Editing an antibody Fv against a DUF2835 protein

An arginine, long and positively charged, stood in a loop at one end of the site studied here. The rest of the site included its loop neighbours and helical residues, among them a leucine, two tyrosines and an aspartate. The target was a DUF2835 domain-containing protein from Gammaproteobacteria, and the binder was an antibody Fv with a heavy and a light chain.

Target sequence: MANQVEIQLTINADEYLKMYQGRANDVVARAVDGRRIRFPARILQRFVTREGVSGAFIITFDEANRFRSIERKLR

Starting design: VH: QVQLQESGPGLVKPSQTLSLTCSFSGFSSSLSSYGVGWIRQPSGKGLEWLAHITSDGSTNYNPSLKSRLTISKDTSKNQVSLKITSVTAADTAVYFCARSGINVTTYESWGQGTLVTVSS VL: DIQMTQSTSSLSASVGDRVTITCRASQSVDFLLNWYQQKPGKAVKLLIYWKDKLESGVPSRFSGSGSGTDYTLTISSLQQEDFATYFCQQVITKPSTFGQGTKLEIK

Backbone model:
Amino acid sequence: MANQVEIQLTINADEYLKMYQGRANDVVARAVDGRRIRFPARILQRFVTREGVSGAFIITFDEANRFRSIERKLR
Amino acid sequence: QVQLQESGPGLVKPSQTLSLTCSFSGFSSSLSSYGVGWIRQPSGKGLEWLAHITSDGSTNYNPSLKSRLTISKDTSKNQVSLKITSVTAADTAVYFCARSGINVTTYESWGQGTLVTVSS
Amino acid sequence: DIQMTQSTSSLSASVGDRVTITCRASQSVDFLLNWYQQKPGKAVKLLIYWKDKLESGVPSRFSGSGSGTDYTLTISSLQQEDFATYFCQQVITKPSTFGQGTKLEIK
């Protein structure tokens, strides 16, 4: 059974590159429900622009808590 | 929109020092917010990255040319300079300056270039 | 240093054609790959940054793709103003390096 977590991000482009190129290559974000969520920086790459990445996102994990997908929350 | 303008001597004799200046004008032209690079293009050839100076003043040079290059900036004049010592005919090229913002060497705006010929 | 190779130096095409220009790196550049357009007497123009991000003001007929060492610039329907030389650039290491360019000419 897949699980979904909503997160809010505000990361400028320079911060994103540092996370992406860092040793662990991970982003740690706070979910709207208060949990700390860790996921690979590479999954944000398609959303990043010169303004960085910001806004609300829905992350889907599979039953084994492996990353499945991320989408920008519309609205 | 920022505009960049290179200025240089046009003609330089071998063994002399080539001095180039990049001037910035227009909206959002402050050097305290942007990095600047120099790129050259010999006639009919590709682009060669020379040097970069970051907004905070850190410098980076192409290692194949490093001993001959000096990049510097004057934020009060909105100018960046490049010097190339001991020039030879191989330094004949069009020289471009360019502004970076989203990445150290991603050049969002370029000047139109200035031709420098090294000739006796 | 990372070498950038554009295997095609010159390409002939007609207005309306779909054109693909390729770029290969000697080692992975991940997504840190840019595309530029150069016309004689004009400032070089950034088209695509970080593999597939379209620069503001660039027409949507331009797109980028690729991964690892292999990257492409695509023009979906060639226009009169698109005849130019196109360069790729890696920005993962210093020195930053450029491909030698692909000149797109009128057929």
């Amino acid at each position: 059974m897949a699980n979904q977590v909503e997160i809010q991000l505000t990361i400028n482009a320079d911060e994103y590159l540092k996370m992406y190129q860092g040793r662990a290559n991970d982003v740690v974000a706070r979910a709207v429900d208060g949990r700390r969520i860790r996921f690979p920086a590479r999954i944000l790459q398609r959303f990043v622009t010169r303004e960085g990445v910001s806004g609300a996102f829905i992350i889907t994990f599979d039953e084994a808590n492996r990353f499945r997908s991320i989408e920008r929350k519309l609205r | 929109q920022v505009q960049l303008q290179e200025s240089g001597p046009g003609l330089v004799k071998p063994s002399q020092t080539l001095s180039l200046t990049c001037s910035f004008s227009g909206f959002s032209s402050s050097l305290s917010s942007y990095g600047v690079g120099w790129i050259r293009q010999p006639s009919g050839k590709g682009l060669e990255w020379l040097a970069h100076i970051t907004s905070d003043g850190s410098t980076n040079y192409n290692p194949s040319l490093k001993s001959r290059l000096t990049i510097s900036k004057d934020t009060s004049k909105n100018q960046v300079s490049l010097k190339i010592t001991s020039v030879t005919a191989a330094d004949t090229a069009v020289y471009f300056c360019a502004r970076s913002g989203i990445n150290v060497t991603t050049y969002e705006s370029w000047g139109q270039g200035t031709l420098v010929t090294v000739s006796s | 240093d990372i070498q950038m190779t554009q295997s095609t130096s010159s390409l002939s095409a007609s207005v309306g054609d779909r054109v693909t220009i390729t770029c290969r790196a000697s080692q992975s550049v991940d997504f840190l790959l840019n595309w530029y357009q150069q016309k004689p007497g004009k400032a070089v123009k950034l088209l695509i940054y970080w593999k597939d991000k379209l620069e503001s003001g660039v027409p949507s007929r331009f797109s980028g793709s690729g991964s690892g060492t292999d990257y492409t610039l695509t023009i979906s329907s060639l226009q009169q103003e698109d005849f130019a030389t196109y360069f790729c650039q890696q920005v993962i290491t210093k020195p930053s390096t450029f491909g030698q360019g692909t000149k797109l000419e009128i057929k």

All structures and outcomes were computed rather than measured, with each effect reflecting how a predicted interface scored. Residues are numbered sequentially along each chain, not by an antibody convention.

In the starting model, heavy E108 and light E55 formed salt bridges with the arginine, target R50. Light Y49, a framework residue, lay against target T49 and R50 and hydrogen bonded to the arginine's backbone. In CDR-L2, light W50 covered target L17 and V48, while light K53 touched target V48 and bonded to the backbone of target Q45. In CDR-L1, light F31 rested on target L17, Y20 and Q45, and light D30 hydrogen bonded to target Y20.

Variant 1 changed heavy I to Y at position 102 and light Y to V at position 49. It scored below the starting design, which was retained. Heavy I102, in CDR-H3, had made no lasting contact, whereas light Y49 had supported the target loop. Valine lacks the ring and hydroxyl used there, a plausible cost, but the variant could not be placed reliably and neither edit was tested alone.

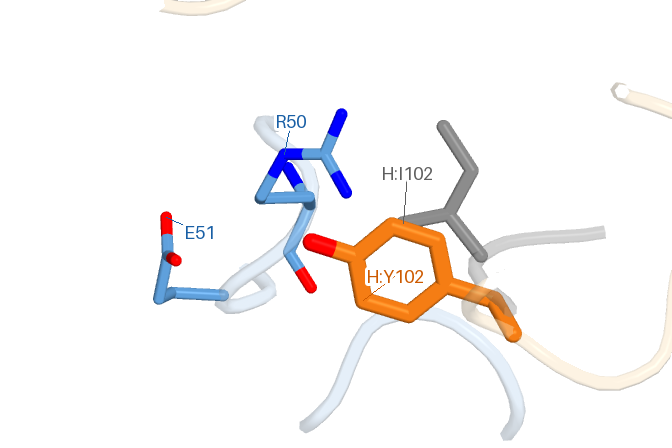
Heavy I to Y at position 102, overlaid on the earlier pose near target R50 and E51, with the old side chain gray, the new one orange and target residues blue. Here and below, any dashes link polar atoms that lie close in one sampled model; the text follows the consensus of the predictions, so the two can differ.

Variant 2 changed heavy G to F at position 101 and scored above the starting design. Glycine, having no side chain, had offered no steady contact from this part of CDR-H3. Phenylalanine settled against target R50. An aromatic face suits an arginine's flat charged group and hydrocarbon stem, which probably explained the gain, although light D30 also acquired a salt bridge with target R42. This became the best design so far.

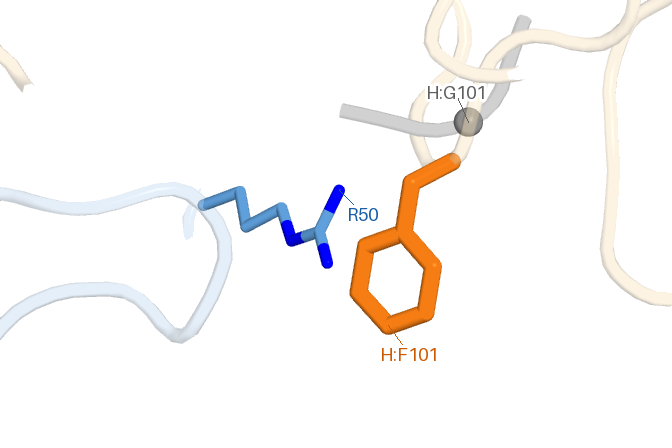
Heavy G to F at position 101, with target R50.

Variant 3 combined heavy F to H at position 101 with light Y to F at position 49, and scored far below the best design so far. Both original rings had touched target R50. Histidine is smaller and more polar than phenylalanine, and the light edit removed a hydroxyl able to bond to the target backbone. Either could have mattered, but no dependable pose emerged to separate them.

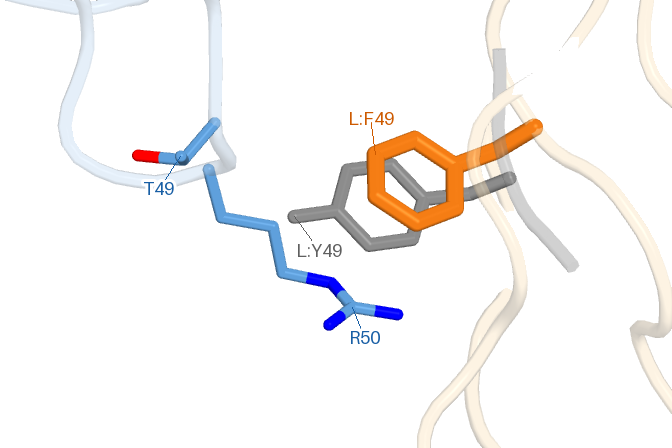
Light Y to F at position 49, with target T49 and R50.

Variant 4 changed light D to F at position 30 and light E to Q at position 55. It scored about level with the best design so far and was not kept. Light F30 still lay on target Y20 but lacked the aspartate's polar bonds, and light Q55 replaced the salt bridge to target R50 with a hydrogen bond. Light Y49 and K53 lost their bonds to the target backbone, while light L32 and I92 gained packing along the target helix. These shifts may have cancelled out.

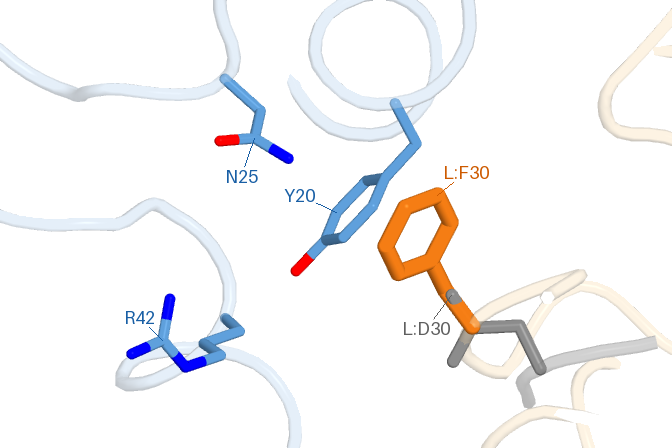
Light D to F at position 30, with target Y20, N25 and R42.

Variant 5, light I to R at position 92, also scored about the same and was set aside. Both side chains only grazed target Q21 from CDR-L3, suggesting that the new charge found little to engage. Light D30 lost its hydrogen bond to target Y20 at no evident cost.

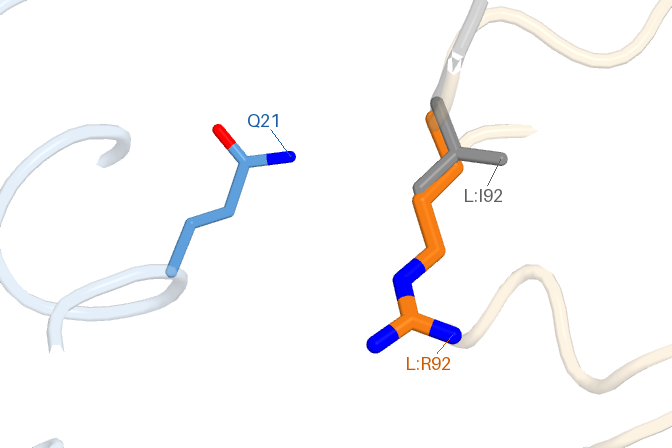
Light I to R at position 92, with target Q21.

Variant 6 carried three heavy chain edits: I to T at position 102, N to H at position 103 and E to D at position 108. It scored above the best design so far. Heavy I102 had by then come to rest on target A13, and the threonine instead met target D14 and L17. Heavy N103 had merely brushed target D14, but the histidine hydrogen bonded to it through side chain and backbone, and lay against target D14, L17 and K18.

The shorter heavy D108 kept the salt bridge to target R50 and also packed against it. Elsewhere, heavy R99 came near the like charge of target R50, and light D30 lost its bridge to target R42. A polar ring serving both an acid and a neighbouring leucine was an appealing explanation for the gain, but no edit was isolated. All three were carried forward.

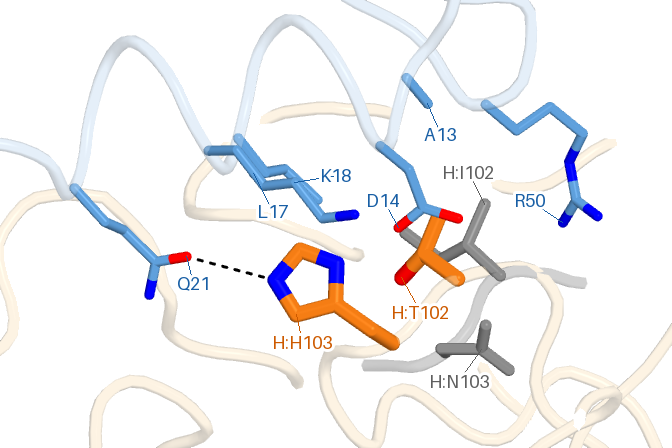
Heavy N to H at position 103 and I to T at position 102, with target A13, D14, L17, K18, Q21 and R50.

Variant 7 changed heavy L to I at position 31, light F to I at position 31 and light I to G at position 92. Its score fell far below the best design so far. The heavy position made no steady contact either way, and light 92 stayed at the fringe of target Q21. Light I31 kept target Y20 and Q45 but no longer reached target L17, making the shorter side chain the likeliest cause. Heavy T102 also slipped from target D14, and light W50 from target T49.

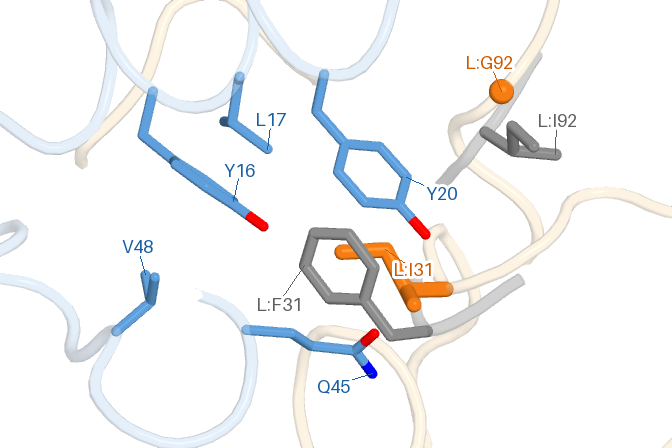
Light F to I at position 31 and I to G at position 92, with target Y16, L17, Y20, Q45 and V48.

Variant 8 changed only heavy D to K at position 108, and scored far below the best design so far. The aspartate's packing and salt bridge with target R50 gave way to a positive charge beside a positive charge. Attraction turning into repulsion was the natural reading, though heavy H103 also lost touch with target K18.

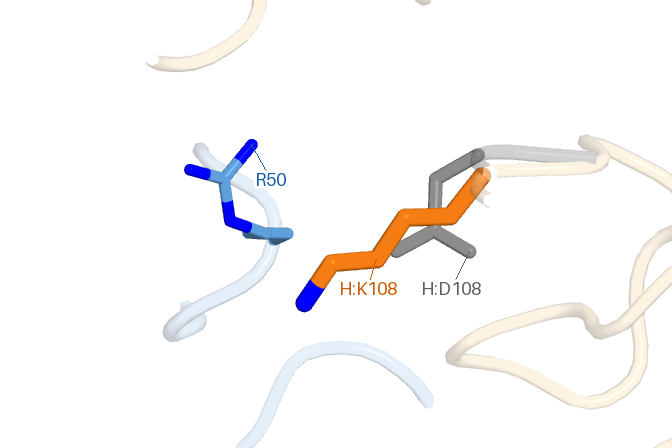
Heavy D to K at position 108, with target R50.

Variant 9 brought together heavy V to Y at position 104, light Y to D at position 49 and light I to V at position 92. It scored far below the best design so far, and its placement was uncertain. Heavy V104 had sat on target L17, where tyrosine may have been too bulky. Aspartate at light 49 could not supply the broad surface that had lain along target T49 and R50, even though its charge might seem to suit an arginine.

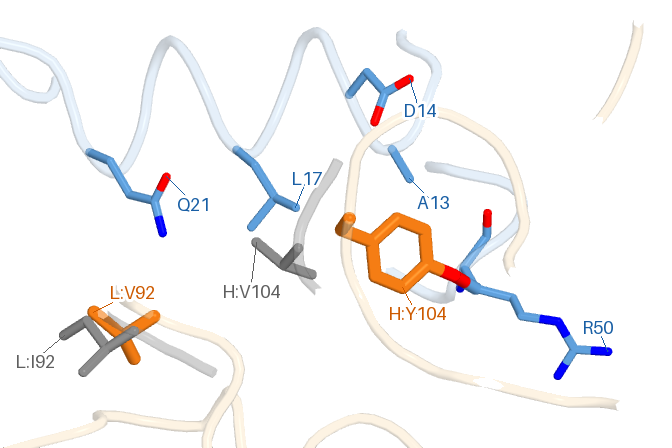
Heavy V to Y at position 104 and light I to V at position 92, with target A13, D14, L17, Q21 and R50.

Variant 10, with heavy D to L at position 108 and light Y to N at position 49, scored far below the best design so far. Leucine resembles aspartate in shape but cannot form a salt bridge, and asparagine lacks tyrosine's ring and reach. Target R50 was presumably deprived of both charge pairing and packing, although the model gave no trustworthy arrangement to confirm it.

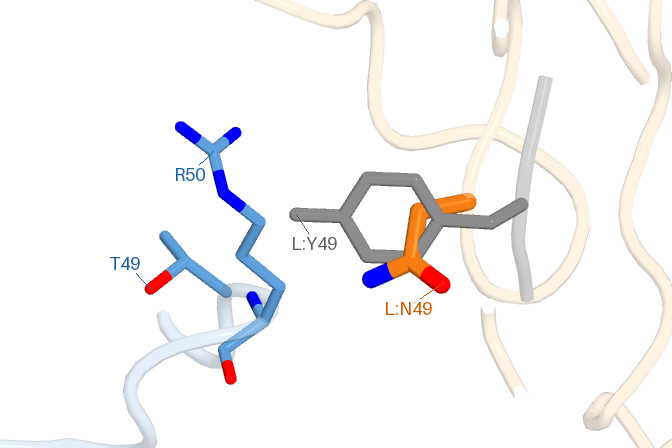
Light Y to N at position 49, with target T49 and R50.

Variant 11 changed heavy F to I at position 101, heavy D to T at position 108 and light W to P at position 50. The result scored far below the best design so far. The heavy edits removed a ring and an acid from around target R50. Proline replaced a large ring that had spanned target L17, V48 and T49, and may also have distorted CDR-L2. Without a reliable pose, the loss could not be apportioned.

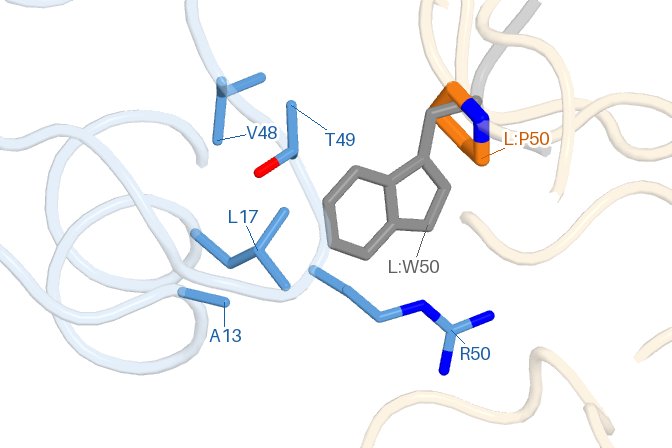
Light W to P at position 50, overlaid on the earlier pose, with target A13, L17, V48, T49 and R50.

Variant 12 paired heavy D to Q at position 108 with light D to W at position 30. It scored far below the best design so far and left the new contacts unresolved. Glutamine can hydrogen bond but has no charge to offer target R50, and tryptophan may have crowded target Y20. Since variant 4 had tolerated a ring at light 30, suspicion leaned toward the heavy edit.

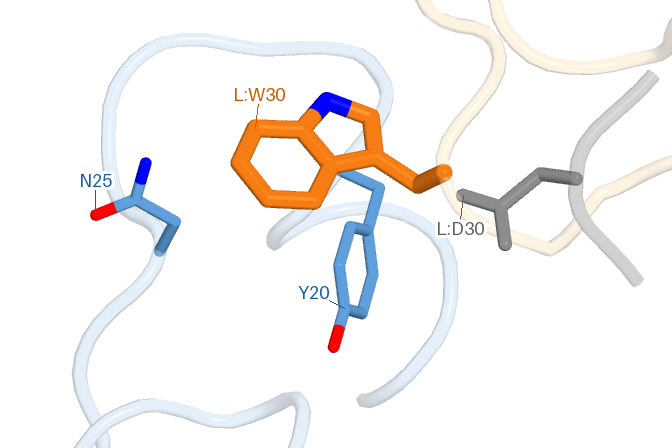
Light D to W at position 30, with target Y20 and N25.

Variant 13 changed light D to N at position 30 and light F to L at position 31, scoring below the best design so far. Asparagine stayed against target Y20 without the hydrogen bond. Leucine, like isoleucine earlier, held target Y20 and Q45 but lost target L17, suggesting that hydrophobicity alone could not replace the ring. Heavy T102 and H103 also shed some packing, and a new hydrogen bond from light D52 to target Q45 apparently did not compensate.

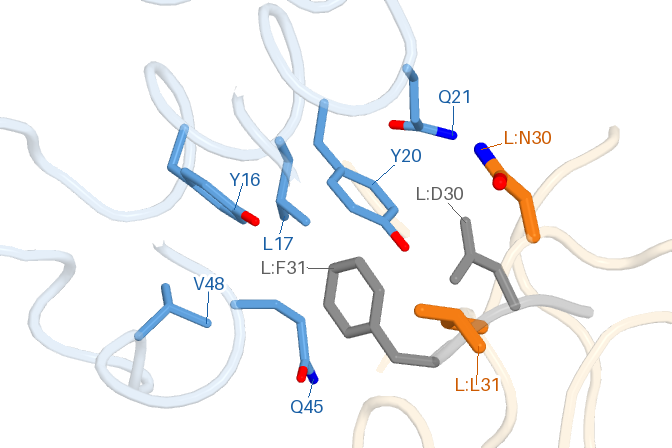
Light F to L at position 31 and D to N at position 30, with target Y16, L17, Y20, Q21, Q45 and V48.

Variant 14 made three light chain edits: D to S at position 30, F to V at position 31 and Y to H at position 49. It scored far below the best design so far. Smaller side chains now stood where the originals had met target L17, Y20 and the arginine's loop. Thinner packing in both regions was a reasonable guess, but the predicted complex was too uncertain to show it.

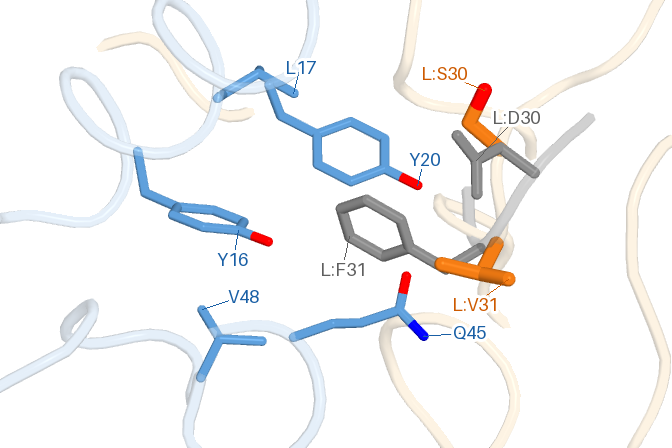
Light F to V at position 31 and D to S at position 30, with target Y16, L17, Y20, Q45 and V48.

Variant 15 changed light D to Q at position 30 and light F to I at position 31, and came in far below the best design so far. Glutamine touched target Y20 without bonding to it, and isoleucine again missed target L17. Light D52 gained a hydrogen bond to target Q45, but light Y49 and W50 drew away from target T49, and heavy T102 from target D14. A second large drop with light I31, among different companion edits, strengthened the case for phenylalanine.

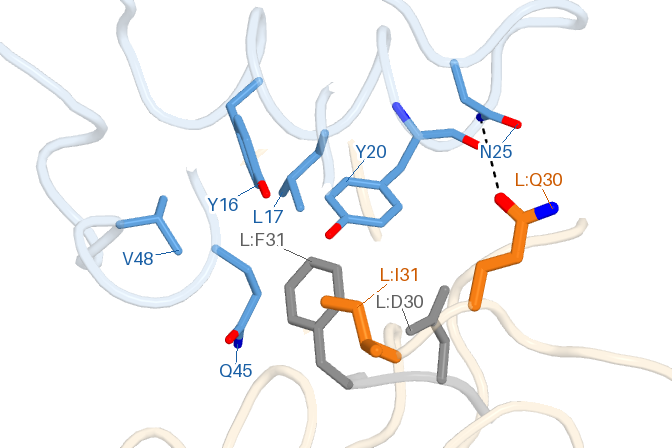
Light F to I at position 31 and D to Q at position 30, with target Y16, L17, Y20, N25, Q45 and V48.

Variant 16 changed heavy T to Y at position 102 and heavy V to S at position 104. It scored below the best design so far. Tyrosine kept target D14 but exchanged target L17 for A13, and serine lost the valine's hold on target L17. Heavy H103 left that leucine too. Uncovering this hydrophobic side chain probably accounted for the decline.

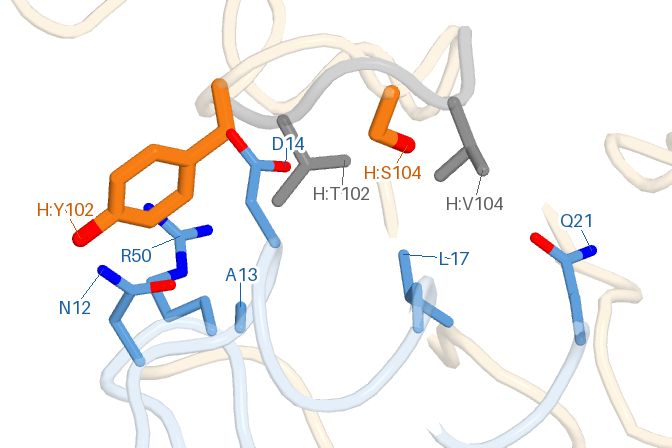
Heavy T to Y at position 102 and V to S at position 104, with target N12, A13, D14, L17, Q21 and R50.

Variant 17 changed heavy S to A at position 100 and light D to G at position 30. It scored above the best design so far, and both edits were kept. Neither residue at heavy 100 made steady contact. Glycine gave up the hydrogen bond and most of the packing with target Y20, yet neighbouring light F31 gained contact with target Y16. A more flexible loop may have let that ring settle further, though an indirect effect of the alanine could not be excluded.

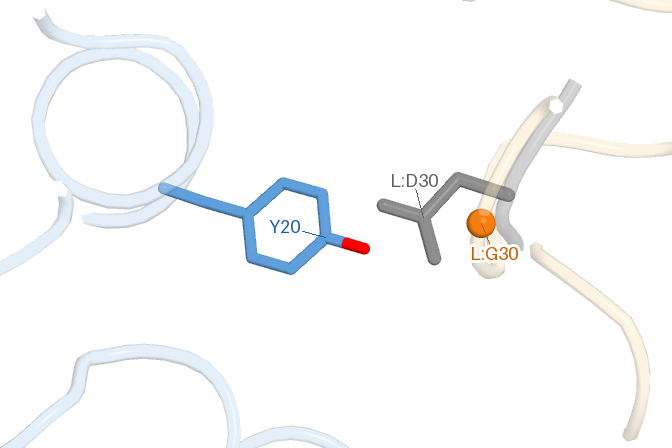
Light D to G at position 30, with target Y20.

Variant 17 was the best design overall and scored far above the start, with a moderately confident predicted interface. It differed from the start in carrying heavy A100, F101, T102, H103 and D108, and light G30.

Final design: VH: QVQLQESGPGLVKPSQTLSLTCSFSGFSSSLSSYGVGWIRQPSGKGLEWLAHITSDGSTNYNPSLKSRLTISKDTSKNQVSLKITSVTAADTAVYFCARAFTHVTTYDSWGQGTLVTVSS VL: DIQMTQSTSSLSASVGDRVTITCRASQSVGFLLNWYQQKPGKAVKLLIYWKDKLESGVPSRFSGSGSGTDYTLTISSLQQEDFATYFCQQVITKPSTFGQGTKLEIK

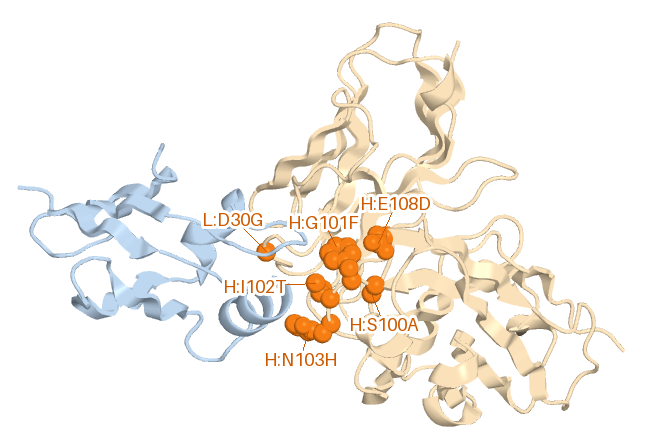
The final complex, with the target pale blue, the binder pale orange and side chains that differ from the start as orange spheres.

The predictions favored a binder that surrounded target R50 with acids and aromatic rings. Heavy D108 and light E55 supplied the charge, while heavy F101 and light Y49 and W50 supplied the rings. Single edits supported phenylalanine over glycine at heavy 101 and aspartate over lysine at heavy 108. Along the helix, the favored designs covered target L17 with light F31, light W50 and heavy V104, and met target D14 with a compact heavy T102 and a hydrogen-bonding heavy H103. Light 30 did not need its acid, and light 92 tolerated arginine.

The predictions argued against a positive charge at heavy 108. Less directly, because the edits came in combination, they argued against neutral residues there, any tested replacement of light Y49, aliphatic side chains at light 31, and edits that drew CDR-H3 off target L17. What they favored was an arginine held among acids and rings, and a leucine kept well covered by both chains.